Researcher: The target is DNA polymerase III subunit beta from Chromatiaceae: MGAAMTPDSLTLDAARRFLDTVASLYPFRQAWLFGSRARGDARPDSDLDIALLLKGPRGAFIPAKLALDDLAYDVLLETGIHIQPLPLWQDDWDLPETFPNPALIAAIRREGVPL

The starting nanobody, numbered sequentially along its chain, is: QVQLQESGGGLVQAGGSLRLSCAASGSSSIAYGMGWYRQAPGKLRELVAAIRDNGRTYYADSVKGRFTISRDNAKNTVYLQMNSLKAEDTAVYYCNAVERLPFGEVKYWGQGTQVTVSS

This is the structural model for those sequences.
């Protein structure tokens, strides 16, 4: 089935722009679309939730989140699509019980759409 | 604790103009981004215009050339100048603000102001 797991072309363009910019500044091994858009129950005005598995040892979450938010806001100004980025590191992915919201990691594993 | 207060809505004839204002209170910091969304009856809410603290802007295609967003950072206030209004612009207009906090961004919404464009 997997219907409604495919984003529209405008959404994909915004995601591509964002990931291209992120890759030059915050190398990552994988990105996923998650949340309501991955489940197929998003409204057109919903944010685009993107998880990023960043390379290297676990870094400081707040500085990474704020930097990614700045890049996401620039994409909003270019496309009208608001991206909500979530930085993750390999330990978060492998050992979700140590992440503040382990259920979120489980949801990404279950529902995330690779980008 | 941030509160957004919209003003400037009302009834206007097609071709006319209105200026919306939205002041943010309850924070001493300048909002990172501010903007306007609108929702017409039976339609989904759409982003109309947005402006960053550095002055960069976004406009929906349907309003480009007719609407101008601006902000006064000292007053933490955003404005939407709406010219050449059309019946299709009839909607409730919602102010939006994005604040940067140490734990991430927080979004705030106003209660909305009605804009009605008569033919």
């Amino acid at each position: 089935m997997g219907a409604a797991m495919t984003p529209d072309s405008l959404t994909l363009d915004a995601a591509r722009r964002f990931l291209d910019t992120v890759a030059s500044l915050y190398p990552f091994r994988q990105a996923w679309l998650f949340g309501s858009r991955a489940r197929g129950d998003a409204r057109p005005d919903s944010d685009l939730d993107i998880a990023l598995l960043l390379k290297g040892p676990r870094g400081a979450f707040i500085p990474a989140k704020l930097a990614l938010d700045d890049l996401a806001y620039d994409v909003l100004l270019e496309t009208g699509i608001h991206i909500q980025p979530l930085p993750l590191w390999q330990d978060d992915w492998d050992l979700p019980e140590t992440f503040p919201n382990p259920a979120l990691i489980a949801a990404i594993r279950r529902e995330g759409v690779p980008l | 604790q941030v509160q957004l207060q919209e003003s400037g809505g009302g009834l206007v004839q097609a071709g006319g103009s209105l200026r919306l204002s939205c002041a943010a209170s309850g924070s001493s910091s300048i909002a990172y981004g501010m903007g306007w969304y609108r929702q017409a009856p039976g339609k989904l809410r759409e982003l109309v215009a947005a402006i960053r603290d550095n002055g960069r802007t976004y406009y929906a295609d349907s309003v480009k050339g007719r609407f101008t967003i601006s902000r006064d950072n000292a007053k933490n206030t955003v404005y939407l100048q709406m010219n050449s209004l059309k019946a299709e612009d009839t909607a409730v207009y919602y102010c939006n603000a994005v604040e940067r906090l140490p734990f991430g961004e927080v979004k705030y919404w106003g209660q909305g102001t009605q804009v009605t464009v008569s033919s």

All structures and binding effects here are computational predictions, not measurements.

Researcher: Does replacing the binder's Pro102 with Leu reduce its hold on the target?

Modeller: Yes, the predicted hold is greatly reduced. Pro102, in the CDR3 loop, only grazes the target's Ile62, yet with Leu no reliable binding arrangement emerges. Proline's rigid ring may matter for shaping the loop. The starting design remains the baseline.

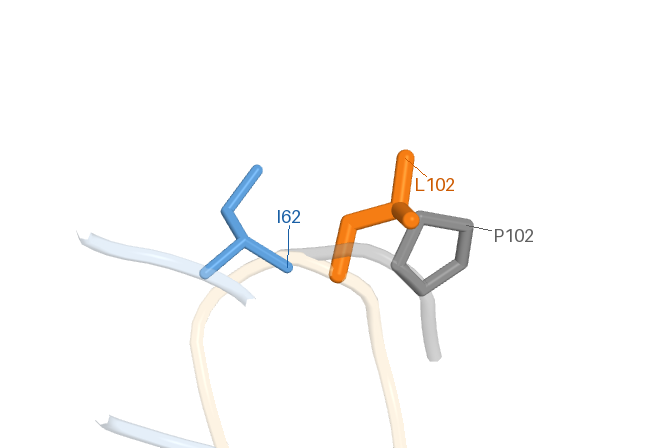
Pro102 to Leu near Ile62, with the old side chain gray, the new one orange and target residues blue. Each close-up shows one of several predicted models, with close polar atoms joined by dashes; the text counts only contacts that most of the models share.

Researcher: Claim: Ala50 to Val with Thr57 to Ser makes a better binder. Agree or disagree?

Modeller: Agree, it is predicted to bind better, and becomes the baseline. Both positions are in CDR2. Ala50 brushes the target's Tyr73 and Leu77, and the larger Val also reaches Leu76. Residue 57 skims Leu77 either way. These faint contacts cannot show which replacement helps.

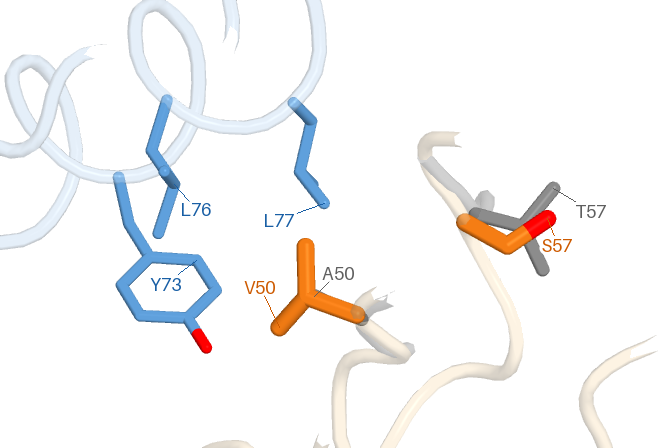
Ala50 to Val and Thr57 to Ser, with the target's Tyr73, Leu76 and Leu77.

Researcher: Does Val50 to Arg with Arg100 to Tyr strengthen the hold?

Modeller: No, predicted binding gets much weaker, with no dependable placement. In CDR3, Arg100 forms a salt bridge with the target's Asp70 and a hydrogen bond to the Leu66 backbone. Tyr lacks the charge for that bridge, while Arg50 brings a bulky, charged group toward a hydrophobic patch. Either could be responsible.

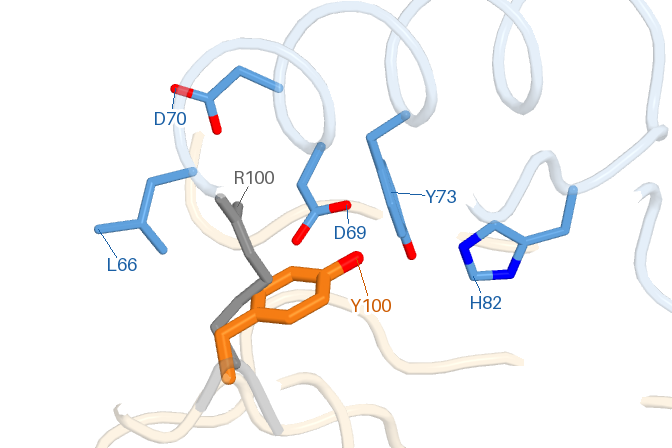
Arg100 to Tyr, overlaid on the earlier pose, with the target's Leu66, Asp69, Asp70, Tyr73 and His82.

Researcher: Can you tell me whether Gly104 to Ser improves or worsens binding?

Modeller: It worsens predicted binding severely. Gly104, in CDR3, makes only slight contact with the target's Lys65, but the Ser variant has no convincing bound position. Glycine allows backbone angles that other residues resist, and this loop may need them.

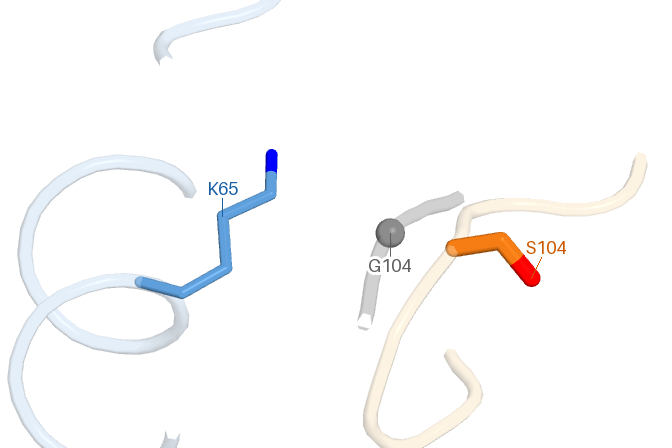
Gly104 to Ser beside the target's Lys65.

Researcher: Does Arg100 to Ile with Pro102 to Ile reduce the hold?

Modeller: Yes, sharply in the prediction, leaving the complex uncertain. Ile cannot reproduce Arg100's side-chain bonds to the target's Asp70 and Leu66. The variant also gives up the proline, which in this baseline rests against the target's Ile62. The two effects cannot be separated.

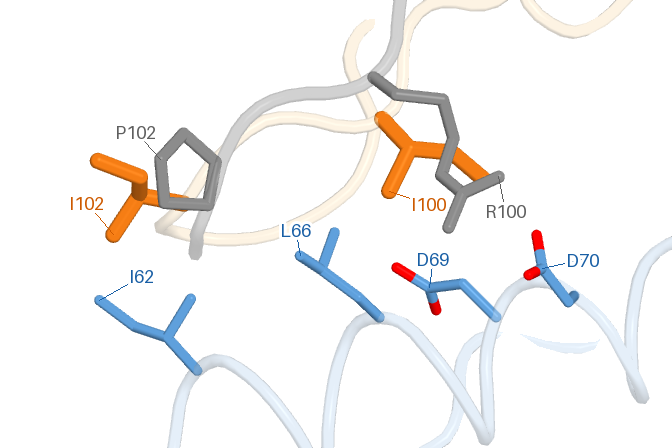
Arg100 to Ile and Pro102 to Ile, overlaid on the earlier pose, with the target's Ile62, Leu66, Asp69 and Asp70.

Researcher: Claim: the Ile51 to Gly variant beats the baseline. Agree or disagree?

Modeller: Disagree; it is expected to bind far worse, and cannot be placed with confidence. Ile51 hardly reaches the target's Tyr73, so contacts explain little. This residue usually faces a nanobody's core, and removing its side chain may loosen CDR2.

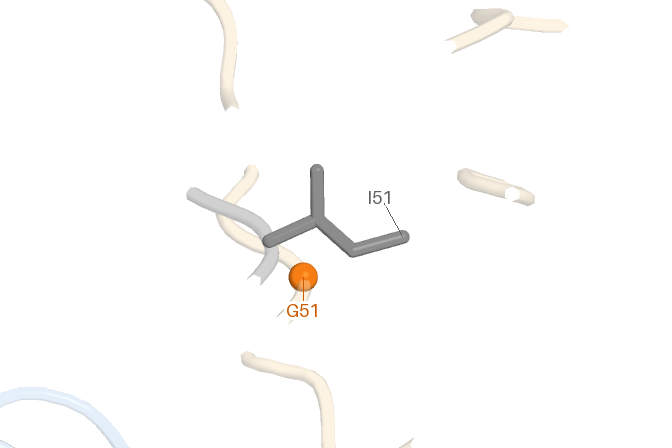
Ile51 to Gly, with no target residue close enough to draw.

Researcher: Does Tyr58 to Ser strengthen the hold?

Modeller: No, modelled binding is much weaker. Tyr58, in CDR2, lies across the target's Leu77, Glu78, Thr79 and Gly80, where a helix ends in a loop. Ser gives no reliable complex, probably because it keeps a hydroxyl but loses the ring's broad surface.

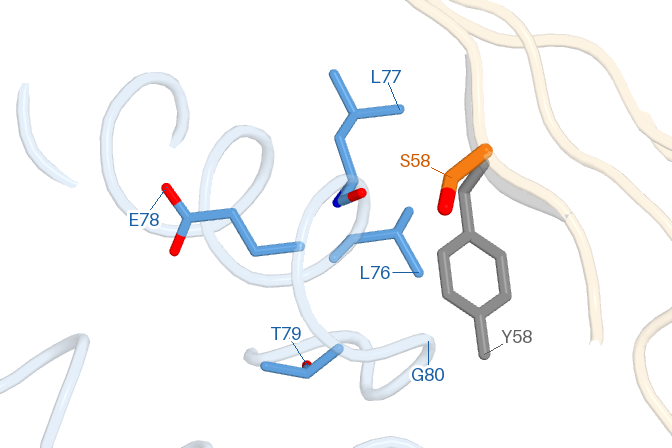
Tyr58 to Ser, overlaid on the earlier pose, with the target's Leu76 through Gly80.

Researcher: Does Phe103 to Gly improve or worsen binding?

Modeller: Neither; the prediction looks neutral, so the baseline keeps Phe. Its ring, in CDR3, sits against the target's Phe61 and Ile62, whereas Gly merely brushes Lys65. Meanwhile the binder's Glu105 settles against the target's Asp69. That may compensate, or the ring may contribute little.

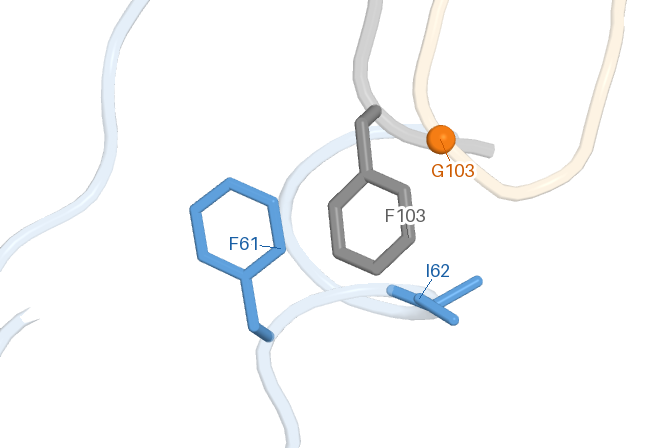
Phe103 to Gly beside the target's Phe61 and Ile62.

Researcher: Does Gly104 to Asn reduce the hold?

Modeller: Yes, the predicted hold is reduced, though less than with Ser. The light touch on the target's Lys65 disappears, and Asn finds no lasting partner. Asn tolerates glycine-like backbone angles better than most residues, which could explain the smaller penalty.

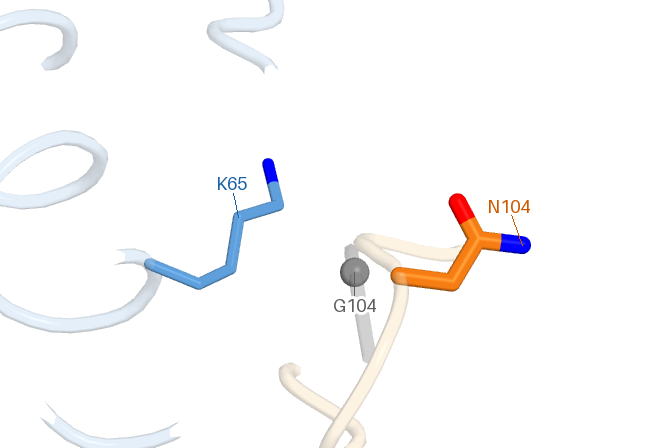
Gly104 to Asn beside the target's Lys65.

Researcher: Claim: Tyr58 to Ile gives a better binder. Agree or disagree?

Modeller: Disagree; its computed binding is far worse, with no trustworthy arrangement. Ile is hydrophobic, but its short, branched shape probably cannot cover the target's Leu77 through Gly80 as a flat ring does.

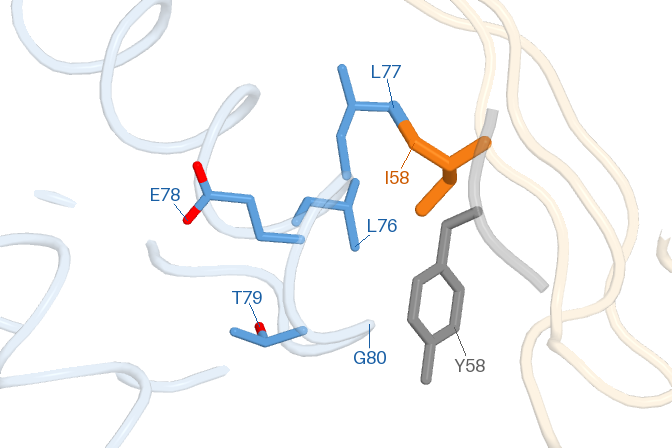
Tyr58 to Ile, with the target's Leu76 through Gly80.

Researcher: Does Lys107 to Arg strengthen the hold?

Modeller: No, predicted binding gets weaker. Lys107, in CDR3, forms a salt bridge with Asp47 in a target loop and a hydrogen bond with His82 on a strand. Arg keeps both and also presses against His82, so the contacts do not explain the decline. Lys stays.

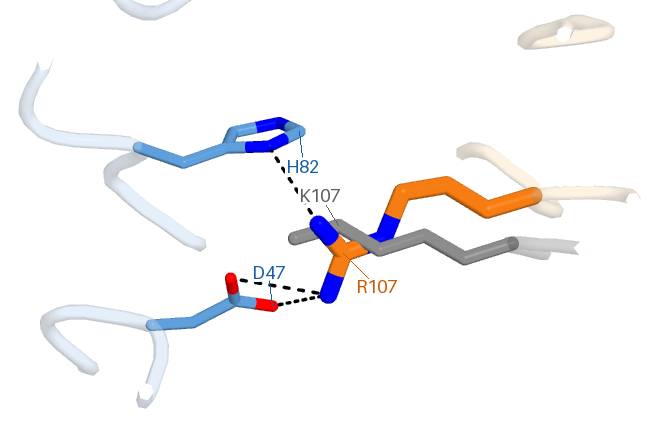
Lys107 to Arg with the target's Asp47 and His82.

Researcher: Can you tell me whether Leu101 to Gly improves or worsens binding?

Modeller: It improves predicted binding and becomes the baseline. Residue 101 only skims the target's Leu66, before and after, but other parts of CDR3 change. The binder's Val98 now meets the target's Tyr73, and Glu105 gains a backbone hydrogen bond to Asp69, while Arg100 loses its bond to the Leu66 backbone. Added flexibility may let the loop settle better along the helix.

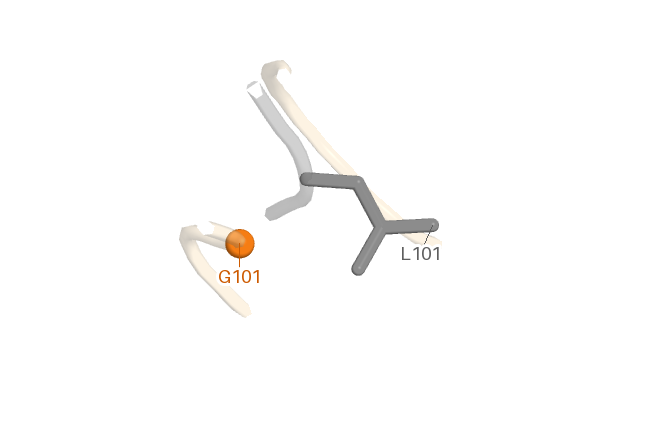
Leu101 to Gly, with no target residue close enough to draw.

Researcher: Does Pro102 to Glu with Gly104 to Thr reduce the hold?

Modeller: Yes, the modelled hold drops steeply, and no credible placement remains. In the baseline, Pro102 grazes the target's Ile62, and Gly104 grazes Leu66 and Asp69. Losing such light contacts seems less important than disturbing the loop's shape, though neither replacement can be singled out.

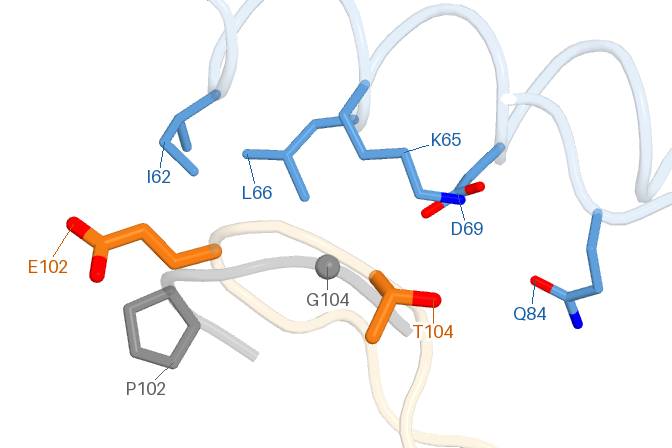
Pro102 to Glu and Gly104 to Thr, overlaid on the earlier pose, with the target's Ile62, Lys65, Leu66, Asp69 and Gln84.

Researcher: Claim: the Tyr58 to Thr variant binds better than the baseline. Agree or disagree?

Modeller: Disagree; it is predicted to bind far worse, again without a reliable complex. Like Ser and Ile, Thr presumably cannot span the target's Leu77 through Gly80. Polar or hydrophobic, these smaller side chains all fall short of Tyr.

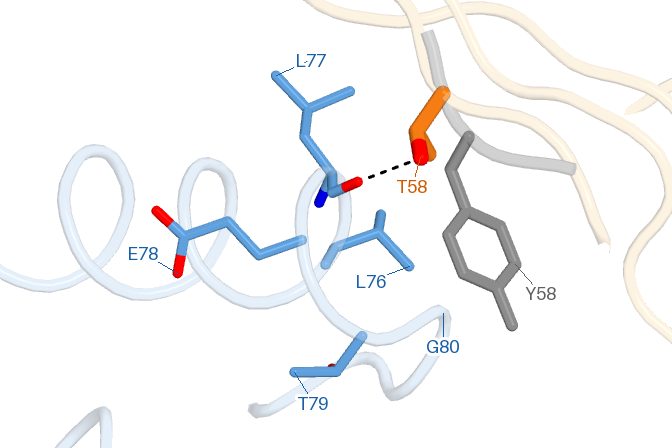
Tyr58 to Thr, with the target's Leu76 through Gly80.

Researcher: Does Arg56 to Ser with Gly104 to Ser strengthen the hold?

Modeller: No, expected binding is much weaker. Arg56, in CDR2, forms a salt bridge with the target's Asp74 and leans on Leu77; Ser retains only a faint touch on Leu77. Ser104 brushes Asp69 but no longer Leu66, and the binder's Glu105 loses its backbone hydrogen bond to Asp69. Ser104 alone was already very damaging in an earlier baseline, so the cost of losing Arg56 is unclear.

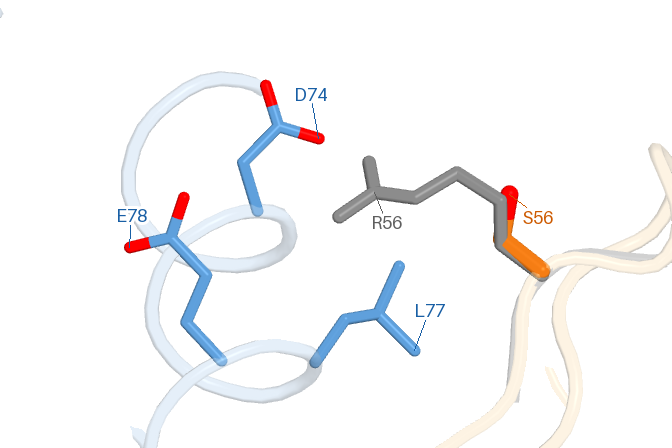
Arg56 to Ser with the target's Asp74, Leu77 and Glu78.

Researcher: Does Val50 to Ala improve or worsen binding?

Modeller: It improves predicted binding, and Ala is carried forward. Val sits against the target's Leu76, while Ala lightly touches Tyr73, Leu76 and Leu77. The binder's Met34 gains a backbone hydrogen bond to Tyr73, and Arg52 gains a salt bridge and a hydrogen bond to Asp70, the latter through its backbone. Tyr58 loses contact with the target's Glu78. The smaller residue may let the helix sit closer. This hints that Ser57 drove the earlier paired gain, though Gly101 has since changed the context.

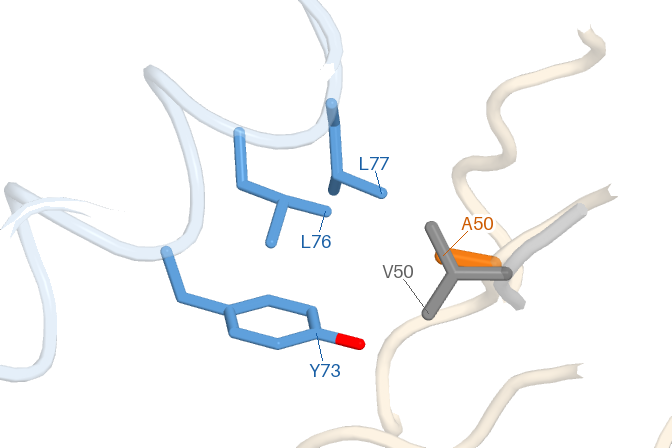
Val50 to Ala with the target's Tyr73, Leu76 and Leu77.

Researcher: Which design is best overall?

Modeller: This last one, which differs from the start by Thr57 to Ser and Leu101 to Gly. Its predicted binding is far better than the start's, with a confidently modelled interface: QVQLQESGGGLVQAGGSLRLSCAASGSSSIAYGMGWYRQAPGKLRELVAAIRDNGRSYYADSVKGRFTISRDNAKNTVYLQMNSLKAEDTAVYYCNAVERGPFGEVKYWGQGTQVTVSS

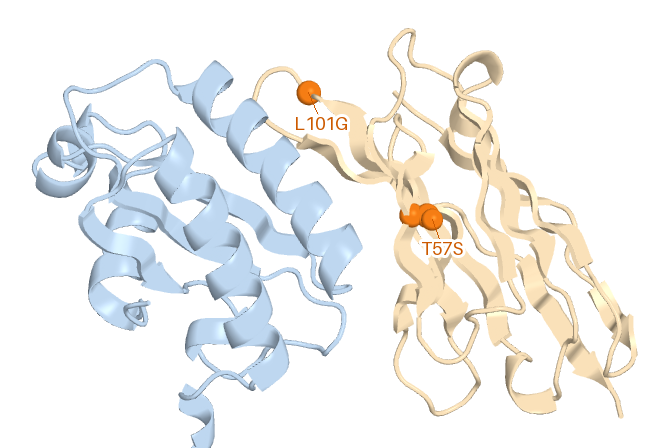
The final complex, with the target pale blue, the binder pale orange and side chains that differ from the start as orange spheres.

Researcher: What does this target want from a binder?

Modeller: The predictions favor positive charges facing its acidic residues. The binder's Arg52, Arg56 and Arg100 pair with Asp70, Asp74 and Glu78 on the target's helix, although none of these arginines is tested alone. Position 107 meets the target's Asp47 and does better with Lys than Arg. The binder's Glu105 hydrogen-bonds to His82 and Gln84, despite lying near the like-charged Asp69.

They also favor nonpolar cover: the binder's Tyr58 ring over the target's Leu77 and Gly80, Tyr32 and Val98 against Tyr73, and framework Leu44 and Leu47 against Pro44 and Leu76, respectively. Small residues suit binder positions 50 and 101, Ser57 is worth retaining, and Phe103's ring appears dispensable.

The predictions argue against shrinking Tyr58, stripping Ile51, or replacing Pro102 or Gly104. Those last three make little contact with the target, but probably hold the binding loops in shape.